# Side-chain changes in a minibinder against a sea cucumber phospholipase A2

Target, basic phospholipase A2 vipoxin B chain-like from Stichopus japonicus: MKSLVILLAMVGFGQSSFNQFVSMIDCTCDRYSLEYLGYGCWCGPGGKRRPLDATDRCCQVHDYCWDALKHSVCGGSNPYFETYDVVKRGCGRRRPTIICGLASNNACKEALCVCDRTAARCLQSNENTFNNRYRYYSNFRC

Starting design, an 85-residue minibinder: QLTVEEVKEFFKSLGDNNKVVIKILHKAIEQGKPLSAEEFRALARKVAAESPELAEGFTEEDIEKLVEAYDQYGAEELLGLIFAA

Co-folded model of the target and the binder:
Amino acid sequence: MKSLVILLAMVGFGQSSFNQFVSMIDCTCDRYSLEYLGYGCWCGPGGKRRPLDATDRCCQVHDYCWDALKHSVCGGSNPYFETYDVVKRGCGRRRPTIICGLASNNACKEALCVCDRTAARCLQSNENTFNNRYRYYSNFRC
Amino acid sequence: QLTVEEVKEFFKSLGDNNKVVIKILHKAIEQGKPLSAEEFRALARKVAAESPELAEGFTEEDIEKLVEAYDQYGAEELLGLIFAA
Repeated sequence: MKSLVILLAMVGFGQSSFNQFVSMIDCTCDRYSLEYLGYGCWCGPGGKRRPLDATDRCCQVHDYCWDALKHSVCGGSNPYFETYDVVKRGCGRRRPTIICGLASNNACKEALCVCDRTAARCLQSNENTFNNRYRYYSNFRC
Repeated sequence: QLTVEEVKEFFKSLGDNNKVVIKILHKAIEQGKPLSAEEFRALARKVAAESPELAEGFTEEDIEKLVEAYDQYGAEELLGLIFAA
């Protein structure tokens, strides 16, 4: 069942930082990245108020990370469409590794890689409290 | 016919209804095959009816625009564009 998101990433069409982030989640988490899309108050478009739980807080921090880059080192480009170089090892095993810091990345690309890696690790470490009732959580309740 | 920018503006205009669109697109992907415009329209209506809180203010006009976008781009590209908006 993890193959749905891996297939999307392997198509290569429409490569973006968002697709790279989704791929990191699928690499580090046991849960499919699709389950996070639209979760809580922060794991979707927009975001407001207190995050519902630790998983939602990972997304809030990620949103802030991207927003800070949009207004600084990545100014003049949409972070969603920026691609960066990253190495992923051990995906689907006990100790997956995400390697940023590749010399081919400029400052914006490197910062985006670190934002995404931090969020993927945050989501991984909070899988035990993932709440299915927060999937597609109504933004009106936020 | 719809440009990427027009689709992003559509998603931006949906505001809180983007959650029901995400749910619709996930359900379309779960079918395991591309849907016709009519099949997708039926799915969108079904998901919206099952999700009244998410679909508050989500009109038939919004559904028709989403059908047009789906027919052109497919579910996977539209999911990415929601997050790009």

The target site included Leu34 to Pro45, Tyr136 to Arg141, and the helical residues Phe18, Tyr80 and Phe81. The binder faced it with helix 2, helix 5 and a loop. All structures and binding effects came from computer models, and none was measured.

## 1. L54D

The binder's loop residue Leu54 rested against target Tyr136 and Ser138. L54D pushed predicted binding sharply downward. The variant could not be placed reliably, possibly because a carboxylate was costly to bury against the tyrosine ring.

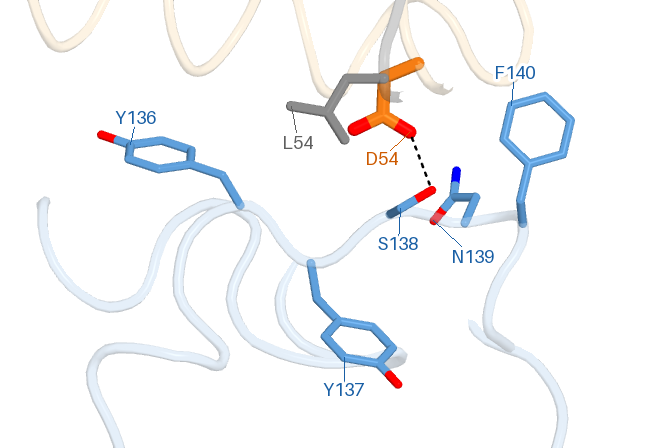
L54D near target Tyr136 and Ser138, with the old side chain in gray, the new one in orange and target residues in blue. These views use one predicted model apiece and draw its polar contacts as dashes; the text counts only contacts that most of the models share.

## 2. D16N

Asp16, in binder helix 2, contacted target Asn139 and Phe140. Calculations indicated that D16N favored complex formation, and it was carried forward. Asn16 kept both partners, while binder Lys19 gained contact with target Tyr136. A neutral amide may have suited the neighboring aromatic ring better than a charge.

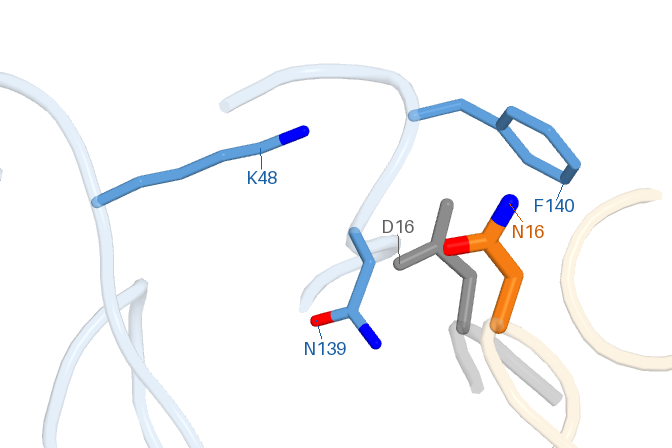
D16N beside target Asn139 and Phe140.

## 3. K23H

Lys23, in binder helix 2, lay against target Tyr136. With K23H, the predicted interaction remained about as strong as in the best design so far, and the change was not kept. Histidine met the same tyrosine, suggesting that either side chain could cover it.

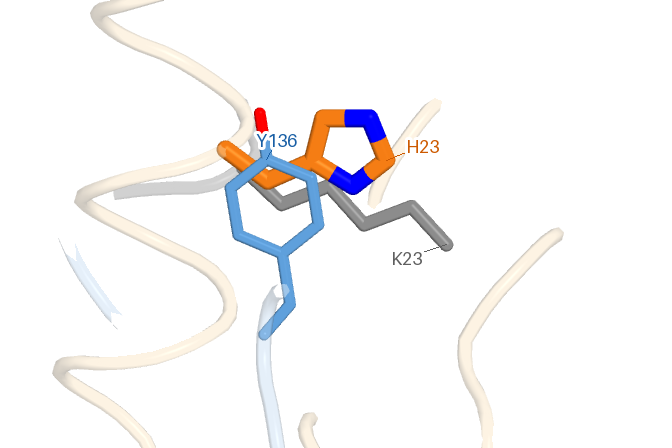
K23H beside target Tyr136.

## 4. I22W+I82Y

Binder Ile22, in helix 2, contacted target Leu37, Pro45 and Tyr136, while Ile82, in helix 5, grazed Pro45. Predicted binding for I22W+I82Y was much weaker. Trp22 reached target Gly38 and Gly44 but left Tyr136, and Tyr82 lay against Pro45. Binder His26 lost its packing against Leu37 and Tyr136. The larger rings may have displaced helix 2, although neither change was tested alone.

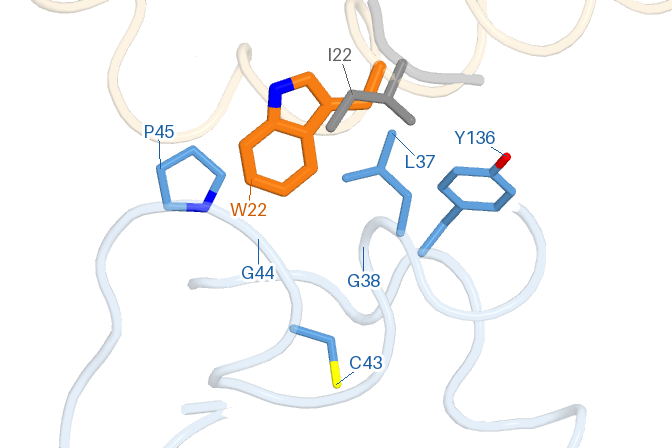
I22W among target Leu37, Gly38, Gly44, Pro45 and Tyr136.

## 5. K19Y+A84M

Lys19, in binder helix 2, hydrogen-bonded to target Asn139 and to the backbone of Gly38, Gly40 and Tyr137. Ala84, in helix 5, touched target Tyr80. K19Y+A84M was predicted to be strongly destabilizing for binding. No dependable arrangement of the complex emerged. Loss of the lysine's bonds was a plausible cause, but its effect could not be separated from that of A84M.

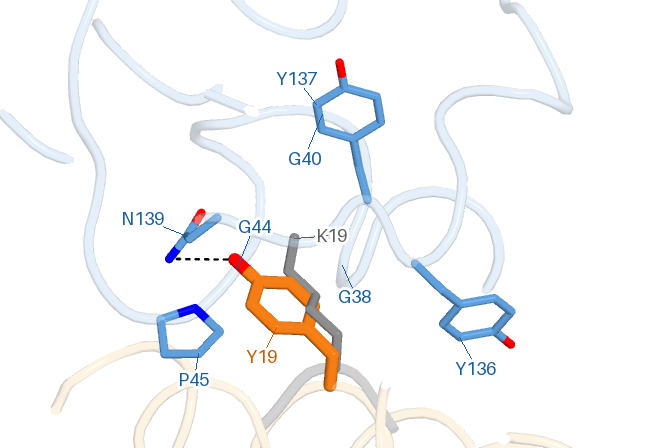
K19Y near target Gly38, Gly40, Tyr137 and Asn139.

## 6. H26F

His26, in binder helix 2, contacted target Leu34 and Leu37 and hydrogen-bonded to Tyr136. When modeled, H26F appeared to leave binding essentially unaffected, and it was not adopted. Phe26 retained only Leu34, and binder Asn16 and Phe83 lost contact with target Asn139 and Pro45, respectively. The contacts did not explain why these losses cost so little.

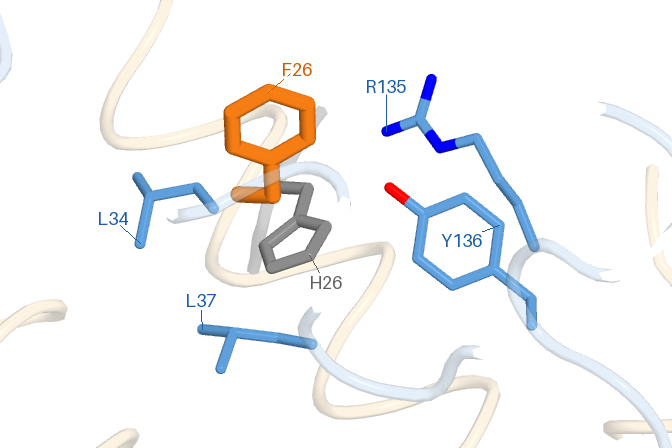
H26F near target Leu34, Leu37 and Tyr136.

## 7. F83I

Phe83, in binder helix 5, sat against target Phe18, Leu37, Gly44 and Pro45. F83I barely moved predicted binding, so phenylalanine stayed. Ile83 kept all these partners except Pro45, and binder Leu54 lost target Tyr136. A smaller hydrophobic side chain apparently covered enough of this nonpolar patch.

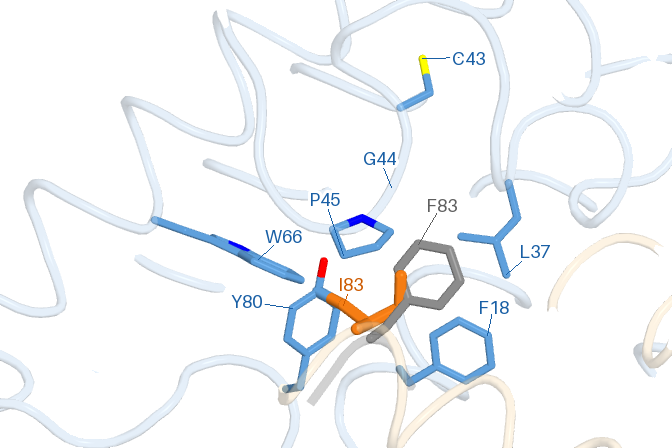
F83I among target Phe18, Leu37, Gly44 and Pro45.

## 8. N18D

Asn18, in binder helix 2, made only marginal contact with target Pro45. Calculations indicated that N18D promoted complex formation, and it joined D16N in the best design so far. Asp18 sat more firmly against Pro45 and formed a hydrogen bond to target Asn139. The carboxylate, a good acceptor for an amide partner, probably accounted for the gain.

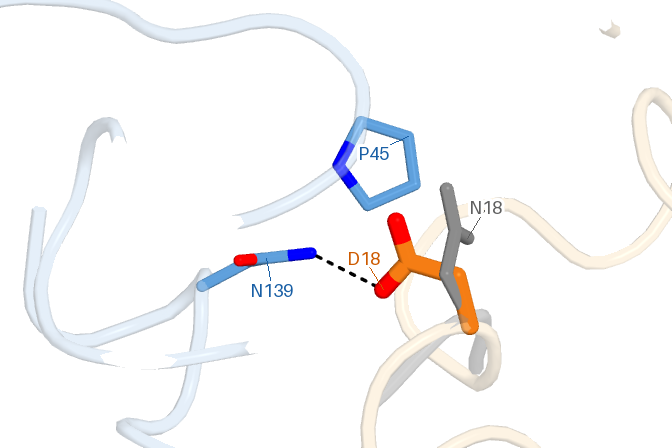
N18D with target Pro45 and Asn139.

## 9. I82L

Binder Ile82 only brushed target Pro45. After I82L, the predicted interaction was preserved, and the change was set aside. Leu82 reached Pro45 no better, as might be expected of an isomer. Binder Phe83 gained packing and a backbone hydrogen bond with target Tyr80, and Ala84 reached target Phe81, without evident benefit.

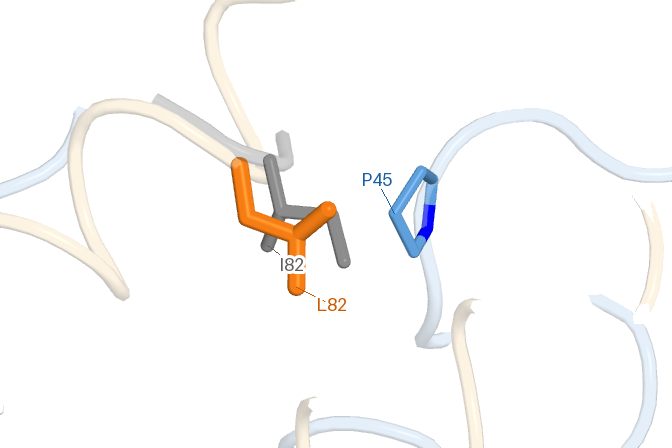
I82L near target Pro45.

## 10. K19W

Besides its hydrogen bonds, binder Lys19 had contacts with target Gly38, Tyr136 and Asn139. For K19W, predicted binding fell far below that of the best design so far. The position of the binder became uncertain. A rigid indole probably could not replace a slender chain whose ammonium tip donated bonds in several directions.

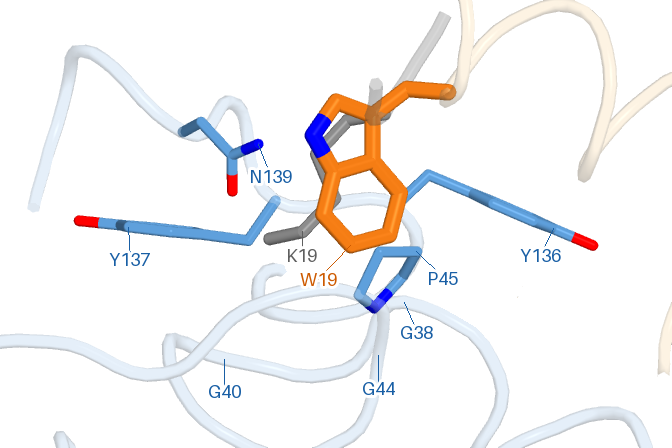
K19W near target Gly38, Gly40, Tyr137 and Asn139.

## 11. K19E

The tip of binder Lys19 was held by the backbone of target Gly38, Gly40 and Tyr137. K19E was computed to destabilize binding severely. Again, no credible bound geometry was obtained. Glutamate could not donate hydrogen bonds to backbone carbonyl oxygens and would probably have been repelled by them.

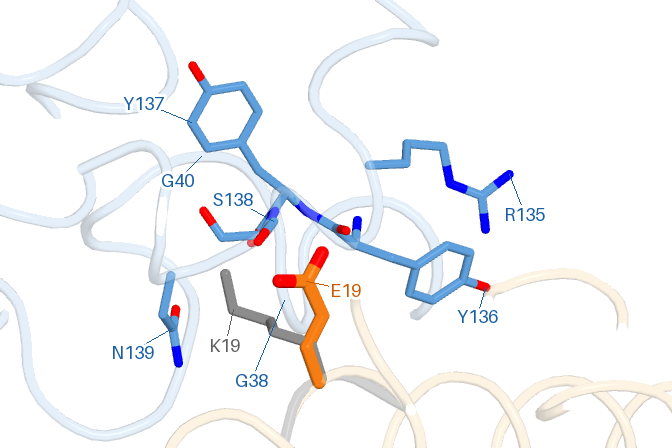
K19E, overlaid on the earlier design's pose, near target Gly38, Gly40, Tyr137 and Asn139.

## 12. I82M

Binder Ile82 lay just within reach of target Pro45. In the model, I82M appeared to have little effect on binding, and it was not retained. Met82 made fuller contact with Pro45, and binder Ile22 gained target Gly38. Closer contact with the proline was apparently insufficient to help.

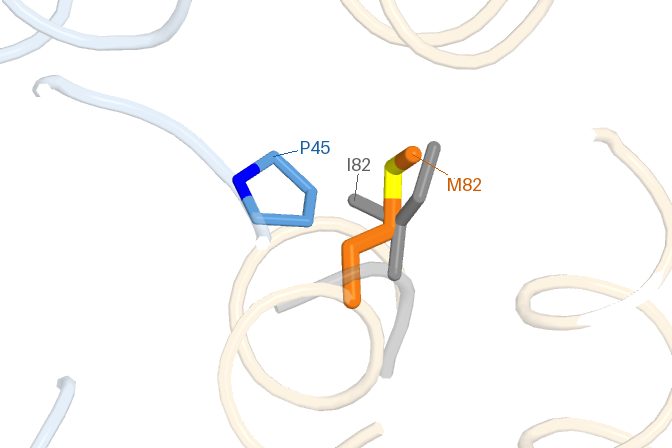
I82M beside target Pro45.

## 13. K19M

Binder Lys19 combined packing against target Gly38 and Tyr136 with its network of hydrogen bonds. K19M drove predicted binding downward, though less than the other changes at this position. Met19 kept that packing but formed none of the bonds, while binder Asn16 gained one to the backbone of target Asn139. Methionine resembles lysine in shape, so the loss pointed to the charged amine.

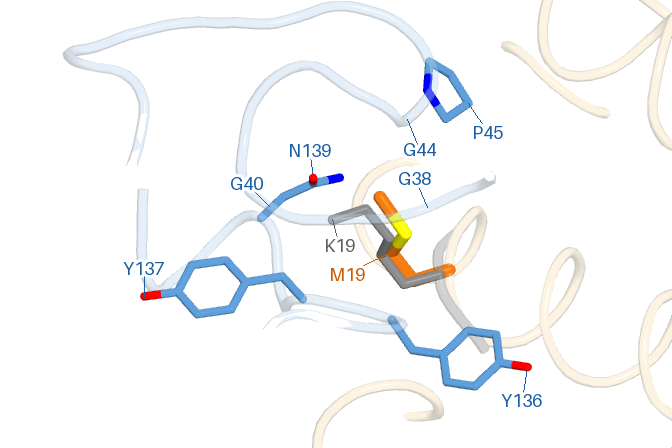
K19M near target Gly38, Gly40, Tyr136 and Asn139.

## 14. L79I

Leu79, in binder helix 5, contacted target Leu37. Calculations indicated that L79I was neutral toward complex formation, and leucine remained. Ile79 met target Phe18 instead, apparently trading one hydrophobic contact for a comparable one.

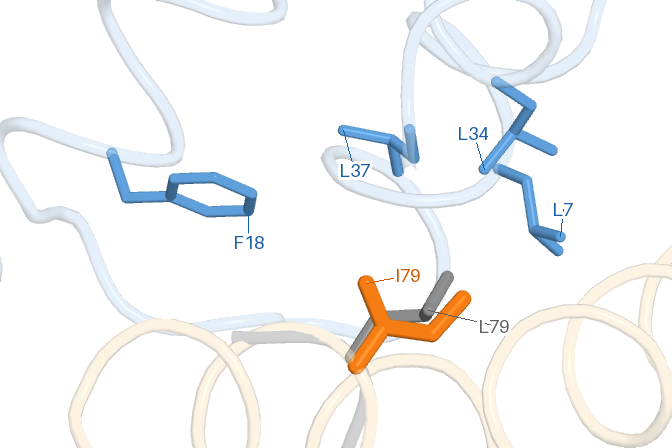
L79I near target Phe18 and Leu37.

## 15. I29F+E76N

Ile29, in binder helix 2, touched target Leu7 and Leu34, and Glu76, in helix 5, touched target Leu7 and Leu8. Once I29F+E76N was introduced, the predicted interaction weakened. Phe29 kept only Leu34, and Asn76 found no consistent partner. Reduced coverage of the leucines may have mattered, but either change could have been responsible.

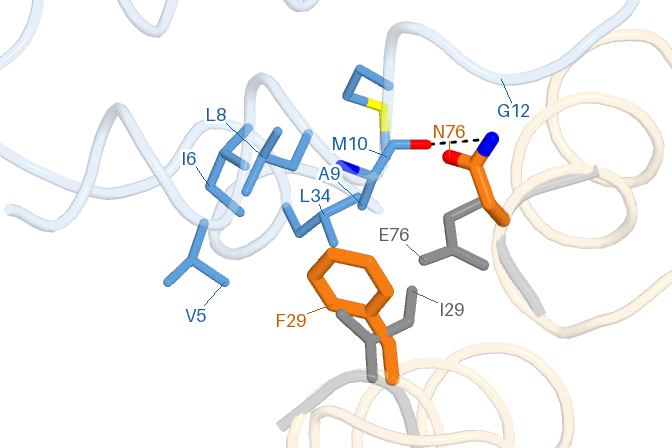
I29F+E76N near target Leu34 and N-terminal residues including Leu8.

## 16. H26Q+A84M

Binder His26 lay against target Leu34, Leu37 and Tyr136, hydrogen-bonding to Tyr136 and the Leu34 backbone, while Ala84 touched target Tyr80. Predicted binding for H26Q+A84M was weaker than for the best design so far. Gln26 added bonds to target Arg135 and the Leu37 backbone, binder Asn16 bonded to target Ser138 and Asn139, and Met84 stayed on Tyr80. The richer network did not explain the decline, which could not be assigned to either change.

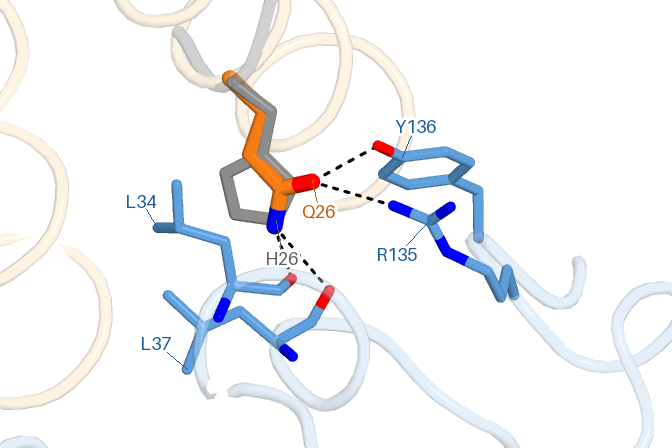
H26Q among target Leu34, Leu37, Arg135 and Tyr136.

## 17. N16K

Binder Asn16 contacted target Asn139 and Phe140. N16K was predicted to destabilize binding. Lys16 touched the same residues, so the contacts offered no explanation. Since asparagine also outperformed aspartate, the position seemed to prefer a compact, neutral side chain to either charge.

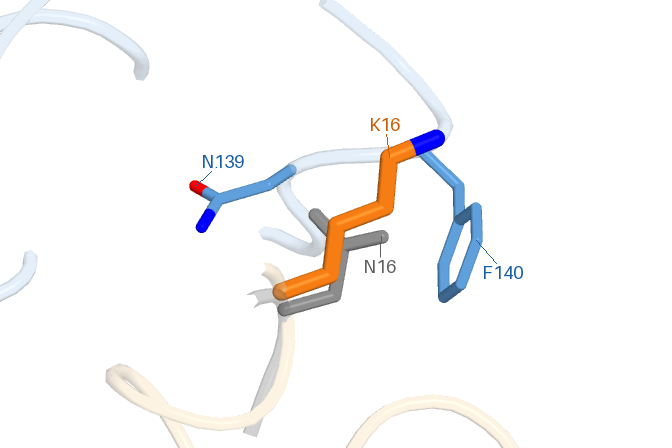
N16K beside target Asn139 and Phe140.

## 18. E76M+I82W

Binder Glu76 lay against target Leu7 and Leu8, and Ile82 skimmed Pro45. When modeled, E76M+I82W appeared to enhance binding, and both changes were carried forward. Met76 contacted target Leu34, and Trp82 spread across Leu37, Gly38, Gly44 and Pro45. Binder Asn16 bonded to target Ser138 and Asn139, and Phe83 reached target Phe21. Binder Ile22 and Phe83 lost Pro45, and Leu54 lost Tyr136. A flat indole plausibly suited the exposed glycine backbone, and methionine the leucine, but their contributions were not separated.

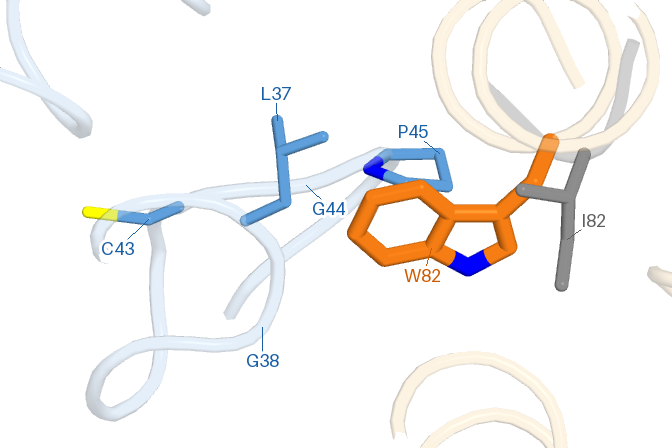
I82W against target Leu37, Gly38, Gly44 and Pro45.

## 19. L81I

Leu81, in binder helix 5, rested on target Tyr80. L81I left predicted binding about where it was and was not kept. Ile81 made only slight contact with the tyrosine, suggesting that close packing here contributed little.

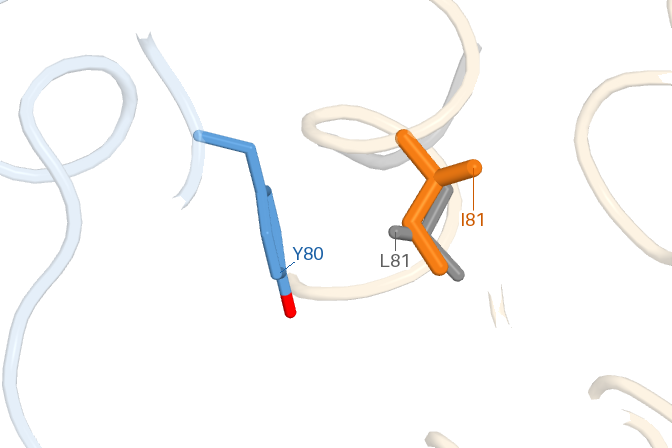
L81I near target Tyr80.

## Final design and target preferences

The best design overall carried D16N+N18D+E76M+I82W. Its interface was modeled with confidence, and it was predicted to bind far better than the starting design.

Final sequence: QLTVEEVKEFFKSLGNNDKVVIKILHKAIEQGKPLSAEEFRALARKVAAESPELAEGFTEEDIEKLVEAYDQYGAMELLGLWFAA

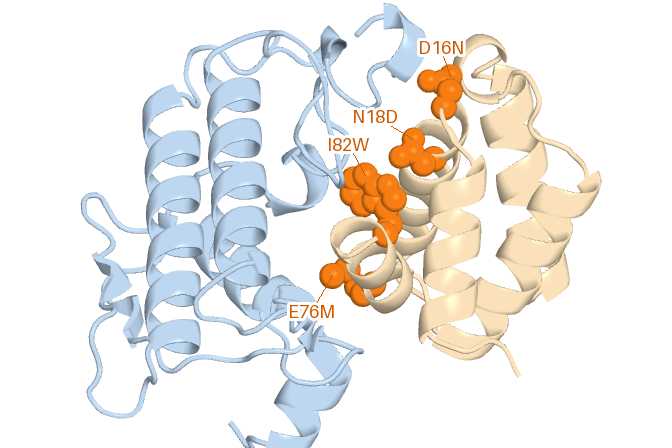
The final complex, with the target in pale blue, the binder in pale orange and side chains that differ from the start as orange spheres.

The predictions most clearly favored lysine at binder position 19, bonding to target Asn139 and the backbone of Gly38, Gly40 and Tyr137. Nearby, they favored a neutral amide at 16, facing target Ser138 to Phe140, and a carboxylate at 18, facing Asn139. In the binder loop, leucine was strongly preferred to aspartate at 54. Its neighbor Glu53 formed a salt bridge with target Arg141 but was never varied.

Helix 5 supplied the hydrophobic side of the interface. The predictions favored methionine at 76 together with tryptophan at 82, covering target Leu34, Leu37 and the glycine-rich loop, while binder Phe83 sat among target Phe18, Phe21, His62 and Trp66. Hydrophobic exchanges at binder positions 79, 81 and 83 made little difference, as did histidine at 23 and phenylalanine at 26.

The models argued against replacing binder Lys19, placing a charge at 16 or introducing aspartate at 54. They also disfavored the pairs I22W+I82Y, I29F+E76N and H26Q+A84M, the last despite its additional hydrogen bonds.